Target, small ribosomal subunit protein bS18: MARERDSKGKGKGKGKAKSKGVKKKYCKLCLEKVMFVDYKDEKRLGRFVTDRGKIVPRRVSGTCSMHQKQLTTAIKRARVLALLPFTSDFYR

Starting nanobody, numbered sequentially along the chain: EVQLVESGGGVVQPGGSLRLSCVASRIDYDLDLMAWYRQTPGNQRDWLATIIDGDITDYADSVKGRFTVSRDNAKNTVYLQMNSLRPEDTALYYCRDKLNDYWGQGTLVTVSS

The predicted pose of the binder on its target:
Amino acid sequence: MARERDSKGKGKGKGKAKSKGVKKKYCKLCLEKVMFVDYKDEKRLGRFVTDRGKIVPRRVSGTCSMHQKQLTTAIKRARVLALLPFTSDFYR
Amino acid sequence: EVQLVESGGGVVQPGGSLRLSCVASRIDYDLDLMAWYRQTPGNQRDWLATIIDGDITDYADSVKGRFTVSRDNAKNTVYLQMNSLRPEDTALYYCRDKLNDYWGQGTLVTVSS
């Protein structure tokens, strides 16, 4: 009896492994070991904003929920403070 | 290591067309957020077009209706079709992977008689 729950393990040959369709996306900020998204880091933030200023959605970037919340907060803050100098934190 | 290589630039007369290609060096490269820019000497790079996930496109007003961005995942390539070219379209054209901040070396387009 129990000898066969495996069965279901033959998984319909999810041979989708050869699928060249959608590549799994990983959170780039996790890979970069970012603990907190710094609103003064304009170069990093700019990677996640389109040229019209729209924040890139998680579906496109693969960003995890935690980092996406931080990105959204940081980008909105950076836009509001665009009239202030931001050069001092670029060297961390 | 991944490289983005633009090609397809050249000299055309006003009103002509060119199709630029941006090929990623790795077949499984993620082309999900790609954009085209151009630059003339002494100026900042101007954004032209963006393609997201191969189906969402956006264009700068200066090129809307004349330029079309598209993607062919099987060839690992993003295209910029440029129609009705004008002398002011003369520039060095770049593709960019926004999320990884990679740029190609550029391909020159000259529109003159």

All structures and binding outcomes here are computed predictions, and none has been measured.

## Mutant 1: R26L + D101N

Binder R26 in CDR1 has no steady target contact, while D101 in CDR3 rests against target R47. In summary, predicted binding stays about level with the starting design, which remains the current lead. L26 also lacks a steady partner, and N101 still meets R47, suggesting that this contact does not need a negative charge.

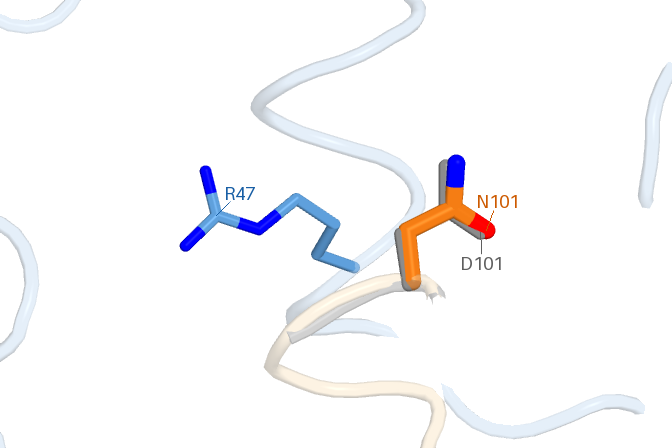
D101N beside target R47, with the old binder overlaid on the new pose: old side chain gray, new orange, target residues blue. Only one of the repeated predictions is pictured each time, with dashes for its possible hydrogen bonds; some don't hold up in repeat predictions, and the text doesn't count them.

## Mutant 2: N100K

Binder N100 in CDR3 lies against target K28. Owing to N100K, the modelled complex weakens relative to the current lead. K100 puts a positive charge near K28, so repulsion is a likely cause. Binder D32 also loses its salt bridge to target K25.

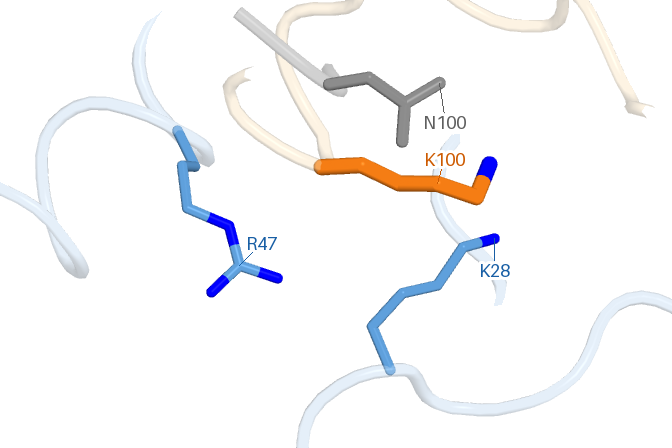
N100K with target K28 and R47.

## Mutant 3: T50E

Binder T50 in CDR2 only grazes target D51. In the modelled complex, T50E binds less favorably than the current lead. E50 meets the target's own T50 and hydrogen-bonds to the D51 backbone, and binder D30 gains a salt bridge to target K23. Repulsion between the E50 and D51 carboxylates probably outweighs these gains.

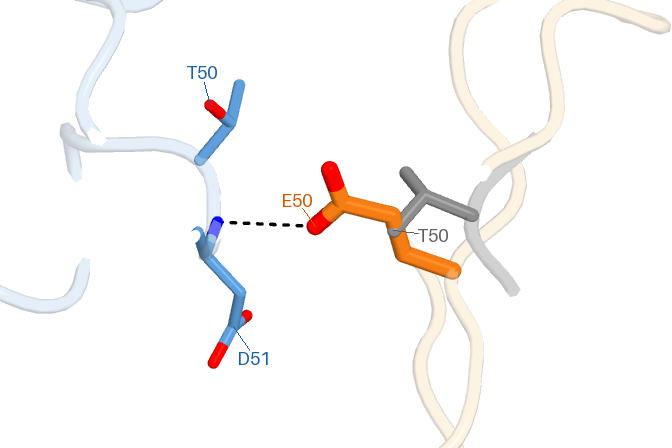
Binder T50E with target T50 and D51.

## Mutant 4: D32E + K98I

Binder D32 in CDR1 forms a salt bridge with target K25. K98 in CDR3 pairs with target D51, touches target T50 and hydrogen-bonds to the target V49 backbone. Note: the pair is expected to weaken the complex greatly. No reliable pose emerges. Isoleucine cannot make lysine's polar contacts, but the longer acid at 32 may share the blame.

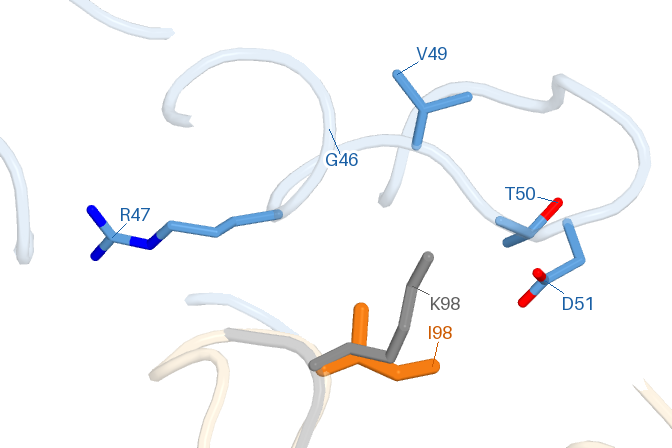
K98I overlaid on the earlier pose, with target V49, T50 and D51.

## Mutant 5: D30P + D101I

Binder D30 in CDR1 brushes target K25, and D101 rests on target R47. Taken together, the replacements appear to disfavor predicted binding strongly. The binder cannot be placed with confidence. Proline may distort CDR1, or isoleucine may suit R47 less than aspartate and asparagine do.

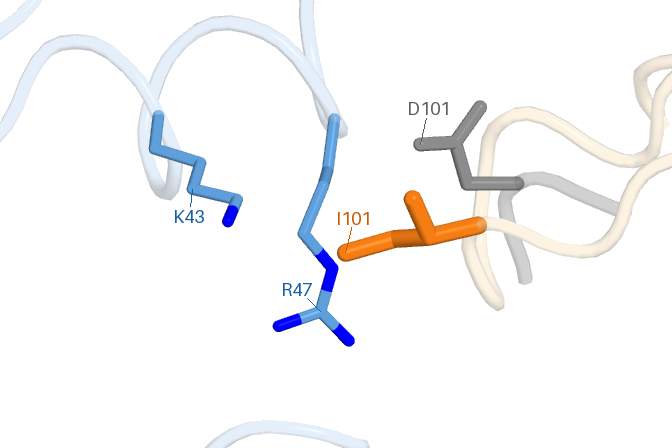
D101I with target K43 and R47.

## Mutant 6: D53K + D58T

In CDR2, binder D53 forms salt bridges with target K25 and R59, as D58 does with target R52. Against the current lead, the prediction is worse. K53 now faces the like charge of K25, a plausible penalty. Contacts with target D51 also rearrange: binder T58 and T50 gain hydrogen bonds to it, while binder Y37 loses its hold and K98 its salt bridge. Neither replacement is isolated.

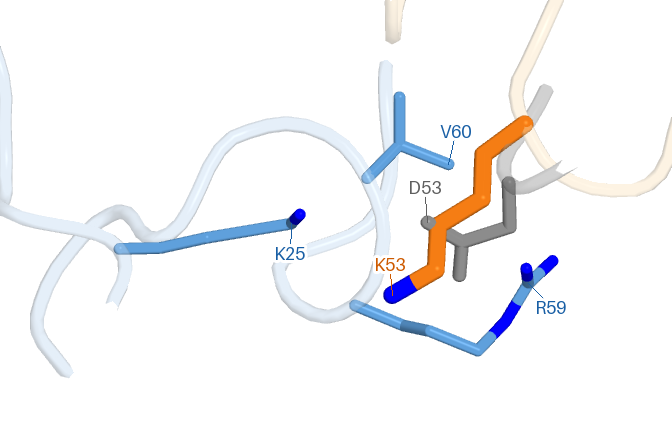
D53K with target K25, R59 and V60.

## Mutant 7: D28L

Binder D28 in CDR1 hydrogen-bonds through its backbone to target K23. In summary, predicted binding moves upward, and D28L is carried forward in the current lead. L28 only skims K23, and a distant like-charge approach between binder K64 and target R52 disappears. The local contacts do not explain the gain.

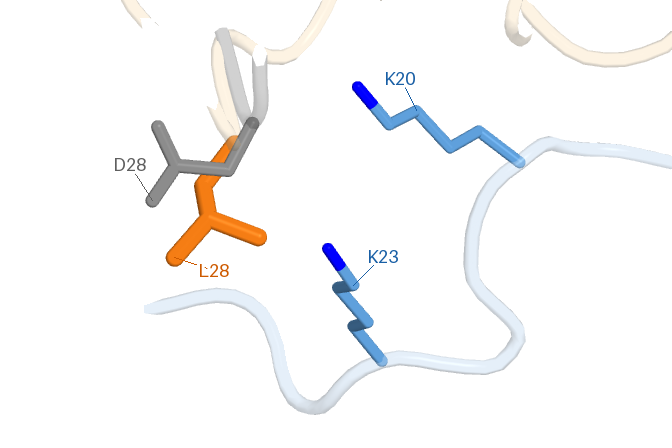
D28L with target K20 and K23, the old binder overlaid on the new pose.

## Mutant 8: L33M

Binder L33 in CDR1 sits against target V56. With L33M, the modelled complex holds about as well as before, and the current lead stays. M33 keeps V56 and also reaches target T50, so another hydrophobic side chain of similar size seems acceptable.

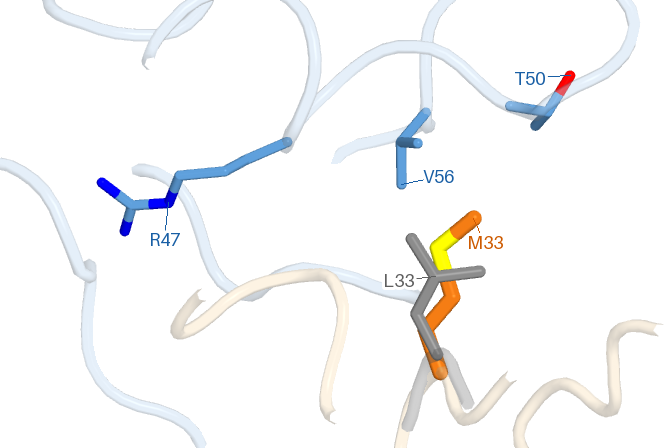
L33M with target R47, T50 and V56.

## Mutant 9: L33N

The same binder leucine, in contact with target V56, becomes asparagine. When modelled with the target, L33N binds far less favorably than the current lead. No trustworthy pose results. Since methionine is tolerated, the likely problem is a shorter, polar side chain facing nonpolar valine.

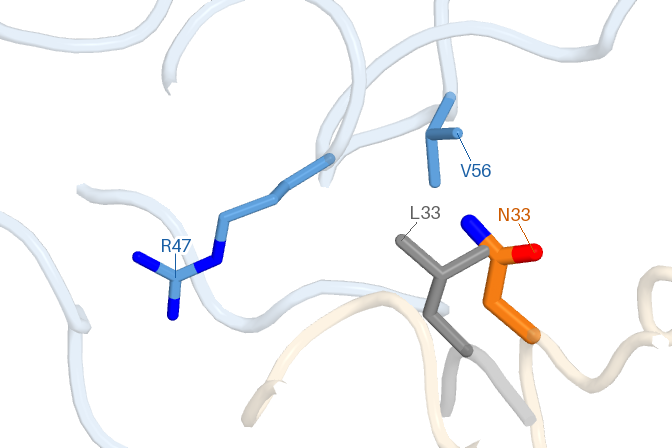
L33N with target R47 and V56.

## Mutant 10: D58Q + K98Y

Binder D58 lies against target R52 in a salt bridge. Binder K98 pairs with target D51 and hydrogen-bonds to the target V49 backbone. Note: these replacements are expected to strengthen the complex, and both join D28L in the current lead.

The pose shifts. Q58 stays against R52 and hydrogen-bonds to target T50, while Y98 leans on that threonine and hydrogen-bonds to D51. Binder D30 takes over from D53 in bridging to target K25, binder I52 gains contact with target K54, and binder N100 loosens from target K28. A better fit around this target loop may repay the lost salt bridges, though neither replacement can be credited alone.

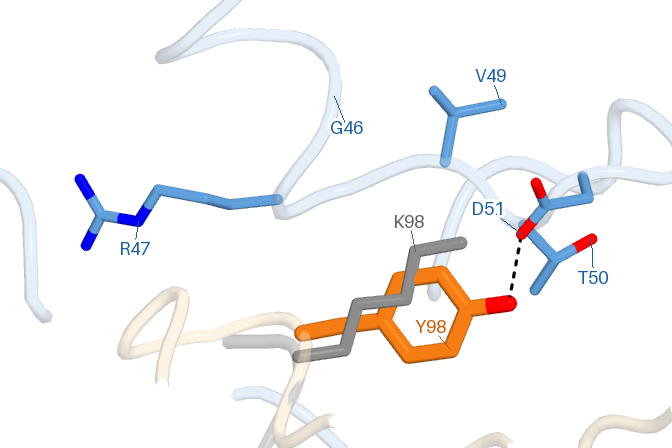
K98Y with target V49, T50 and D51.

## Mutant 11: L99G

Binder L99 in CDR3 nestles against target F48 and S61, and its backbone hydrogen-bonds to target R47. Taken on its own, L99G appears to disfavor predicted binding strongly. The pose becomes uncertain. Glycine removes the hydrophobic side chain and may also make the loop too flexible.

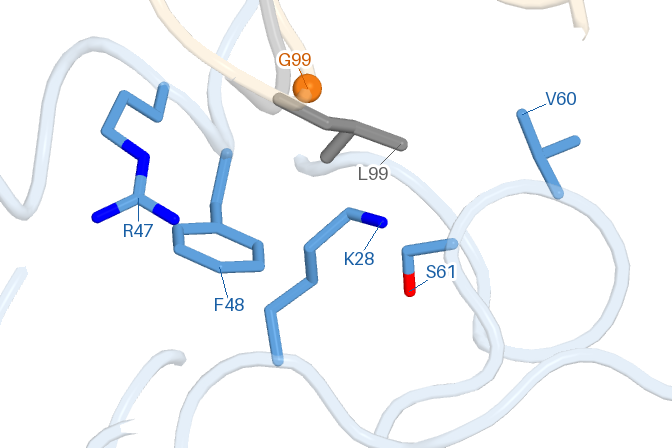
L99G overlaid on the earlier pose, with target R47, F48 and S61.

## Mutant 12: Q58I + Y59F

Binder Q58 contacts target T50 and R52, and its CDR2 neighbor Y59 makes a backbone hydrogen bond to R52. Against the current lead, the prediction is far worse, with no dependable pose. Isoleucine cannot supply glutamine's hydrogen bond, whereas phenylalanine could keep a backbone contact. That points tentatively to Q58I, although the lost tyrosine hydroxyl may matter too.

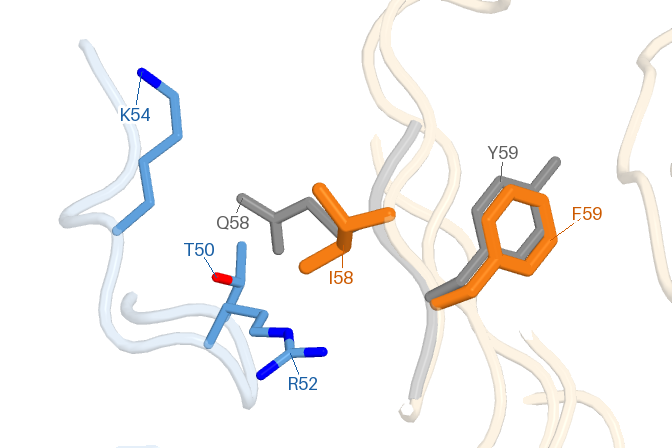
Q58I + Y59F overlaid on the earlier pose, with target T50, R52 and K54.

## Mutant 13: N100D

Binder N100 now only lightly touches target K28 and R47. In summary, predicted binding moves sharply downward with N100D. No convincing pose is found. An acid would seem to suit these basic neighbors, so the contacts do not explain the result.

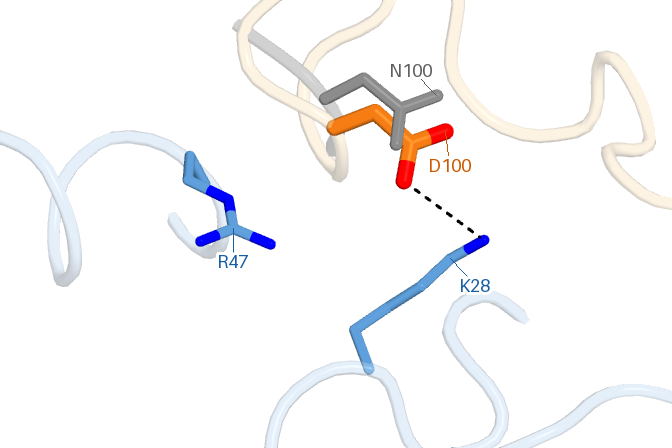
N100D with target K28 and R47.

## Mutant 14: N100E

Binder N100, at the fringe of target K28 and R47, becomes a longer acid. Owing to N100E, the modelled complex weakens greatly and has no reliable geometry. Extra reach does not help. Lysine also fared worse in the starting design, so this position may prefer a neutral residue.

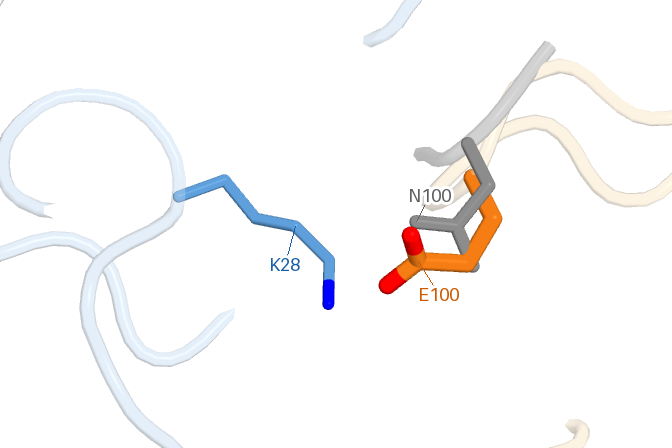
N100E overlaid on the earlier pose, with target K28.

## Mutant 15: L99F

Binder L99, seated against target F48 and S61, becomes aromatic. In the modelled complex, L99F binds far less favorably than the current lead, and its placement is unresolved. With glycine also disfavored, the site probably needs leucine's size and shape as well as its hydrophobicity.

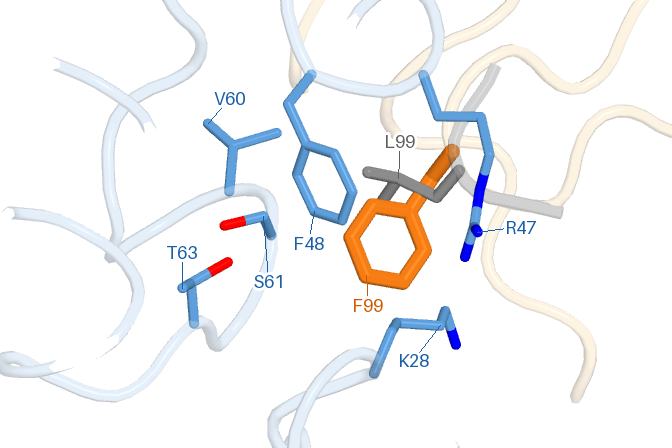
L99F overlaid on the earlier pose, with target F48, V60 and S61.

## Mutant 16: Y98D

Binder Y98 rests on target T50 and hydrogen-bonds to target D51. Note: Y98D is expected to weaken the complex severely. There is no credible pose to inspect, but aspartate gives up the ring and would probably repel D51, which both lysine and tyrosine can partner.

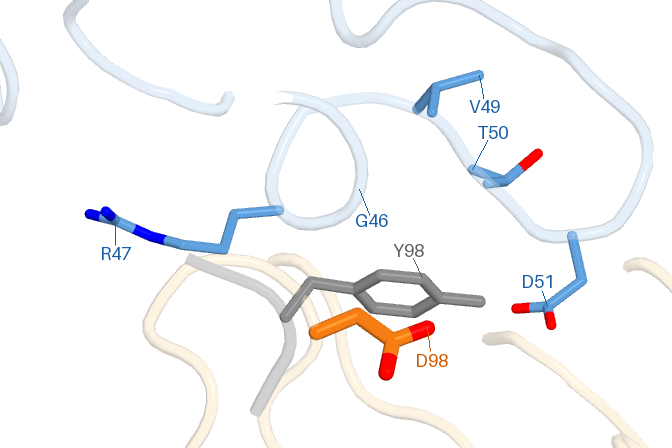
Y98D overlaid on the earlier pose, with target V49, T50 and D51.

## Mutant 17: D32N + L99F

Binder D32 pairs with target K25, and L99 contacts target R47, F48 and S61. Taken together, the replacements appear to disfavor predicted binding heavily, leaving the pose undetermined. L99F alone already causes a large drop, so the cost of neutralizing D32 is unknown.

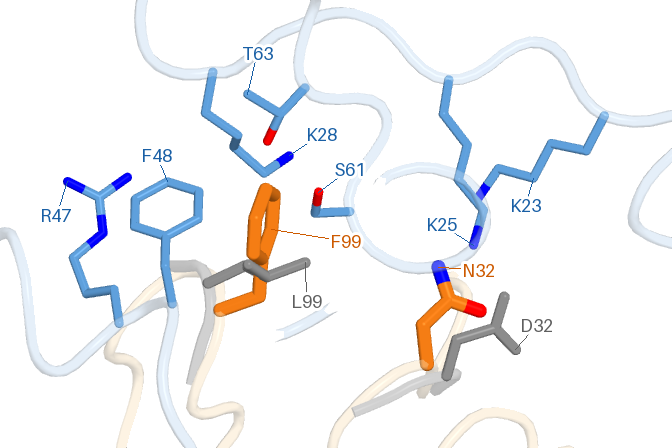
D32N + L99F overlaid on the earlier pose, with target K25, F48 and S61.

## Mutant 18: Y59W + R96H

Binder Y59 hydrogen-bonds through its backbone to target R52, and R96 in CDR3 grazes target G46 and D51. Against the current lead, the prediction is far worse, and no firm pose emerges. Tryptophan may crowd the interface, or histidine may alter the base of CDR3; the contacts do not settle the cause.

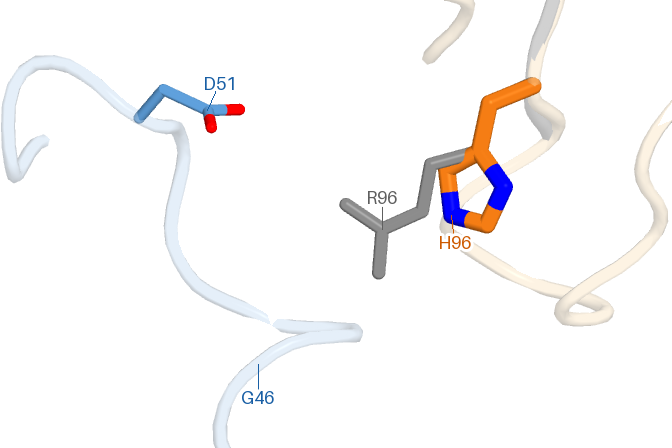
R96H overlaid on the earlier pose, with target G46 and D51.

## Final design

The best design is D28L + D58Q + K98Y: EVQLVESGGGVVQPGGSLRLSCVASRILYDLDLMAWYRQTPGNQRDWLATIIDGDITQYADSVKGRFTVSRDNAKNTVYLQMNSLRPEDTALYYCRDYLNDYWGQGTLVTVSS

It is predicted to bind better than the starting nanobody, with moderate confidence in the interface.

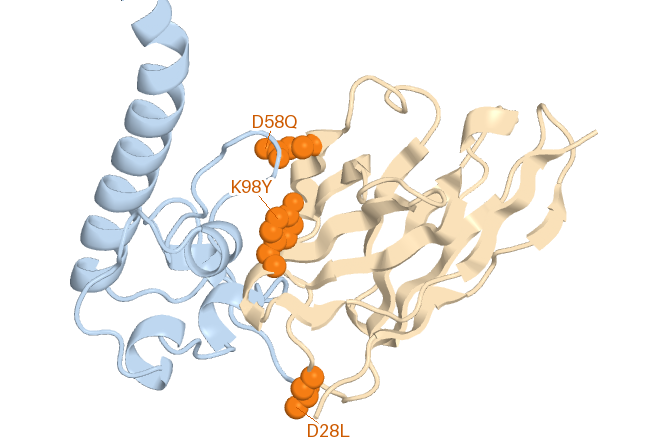
The final complex, with the target pale blue, the binder pale orange and the changed side chains as orange spheres.

## What the predictions favor

The favored design meets the target's basic residues with well-placed acids: binder D30 and D32 at target K25, D53 at target R59, and framework D61 at target R52. These roles rest on modelled contacts, since none of these acids is replaced alone.

Around the target's T50–R52 loop, the predictions favor packing combined with hydrogen bonds. Binder Q58 and Y98 provide both, supported by the Y59 backbone and framework Y37 and W47. Hydrophobic contacts come from leucine or methionine at binder 33 against target V56, I52 against target K54 and V60, and leucine at 99 against target F48 and S61. Leucine is also preferred to aspartate at binder 28, for unclear reasons.

The predictions argue against adding acids simply because the target is basic. On the binder, they disfavor acids at 50 or 98 near target D51, either charge at 100, polar asparagine at 33, and shrinking L99 to glycine or enlarging it to phenylalanine.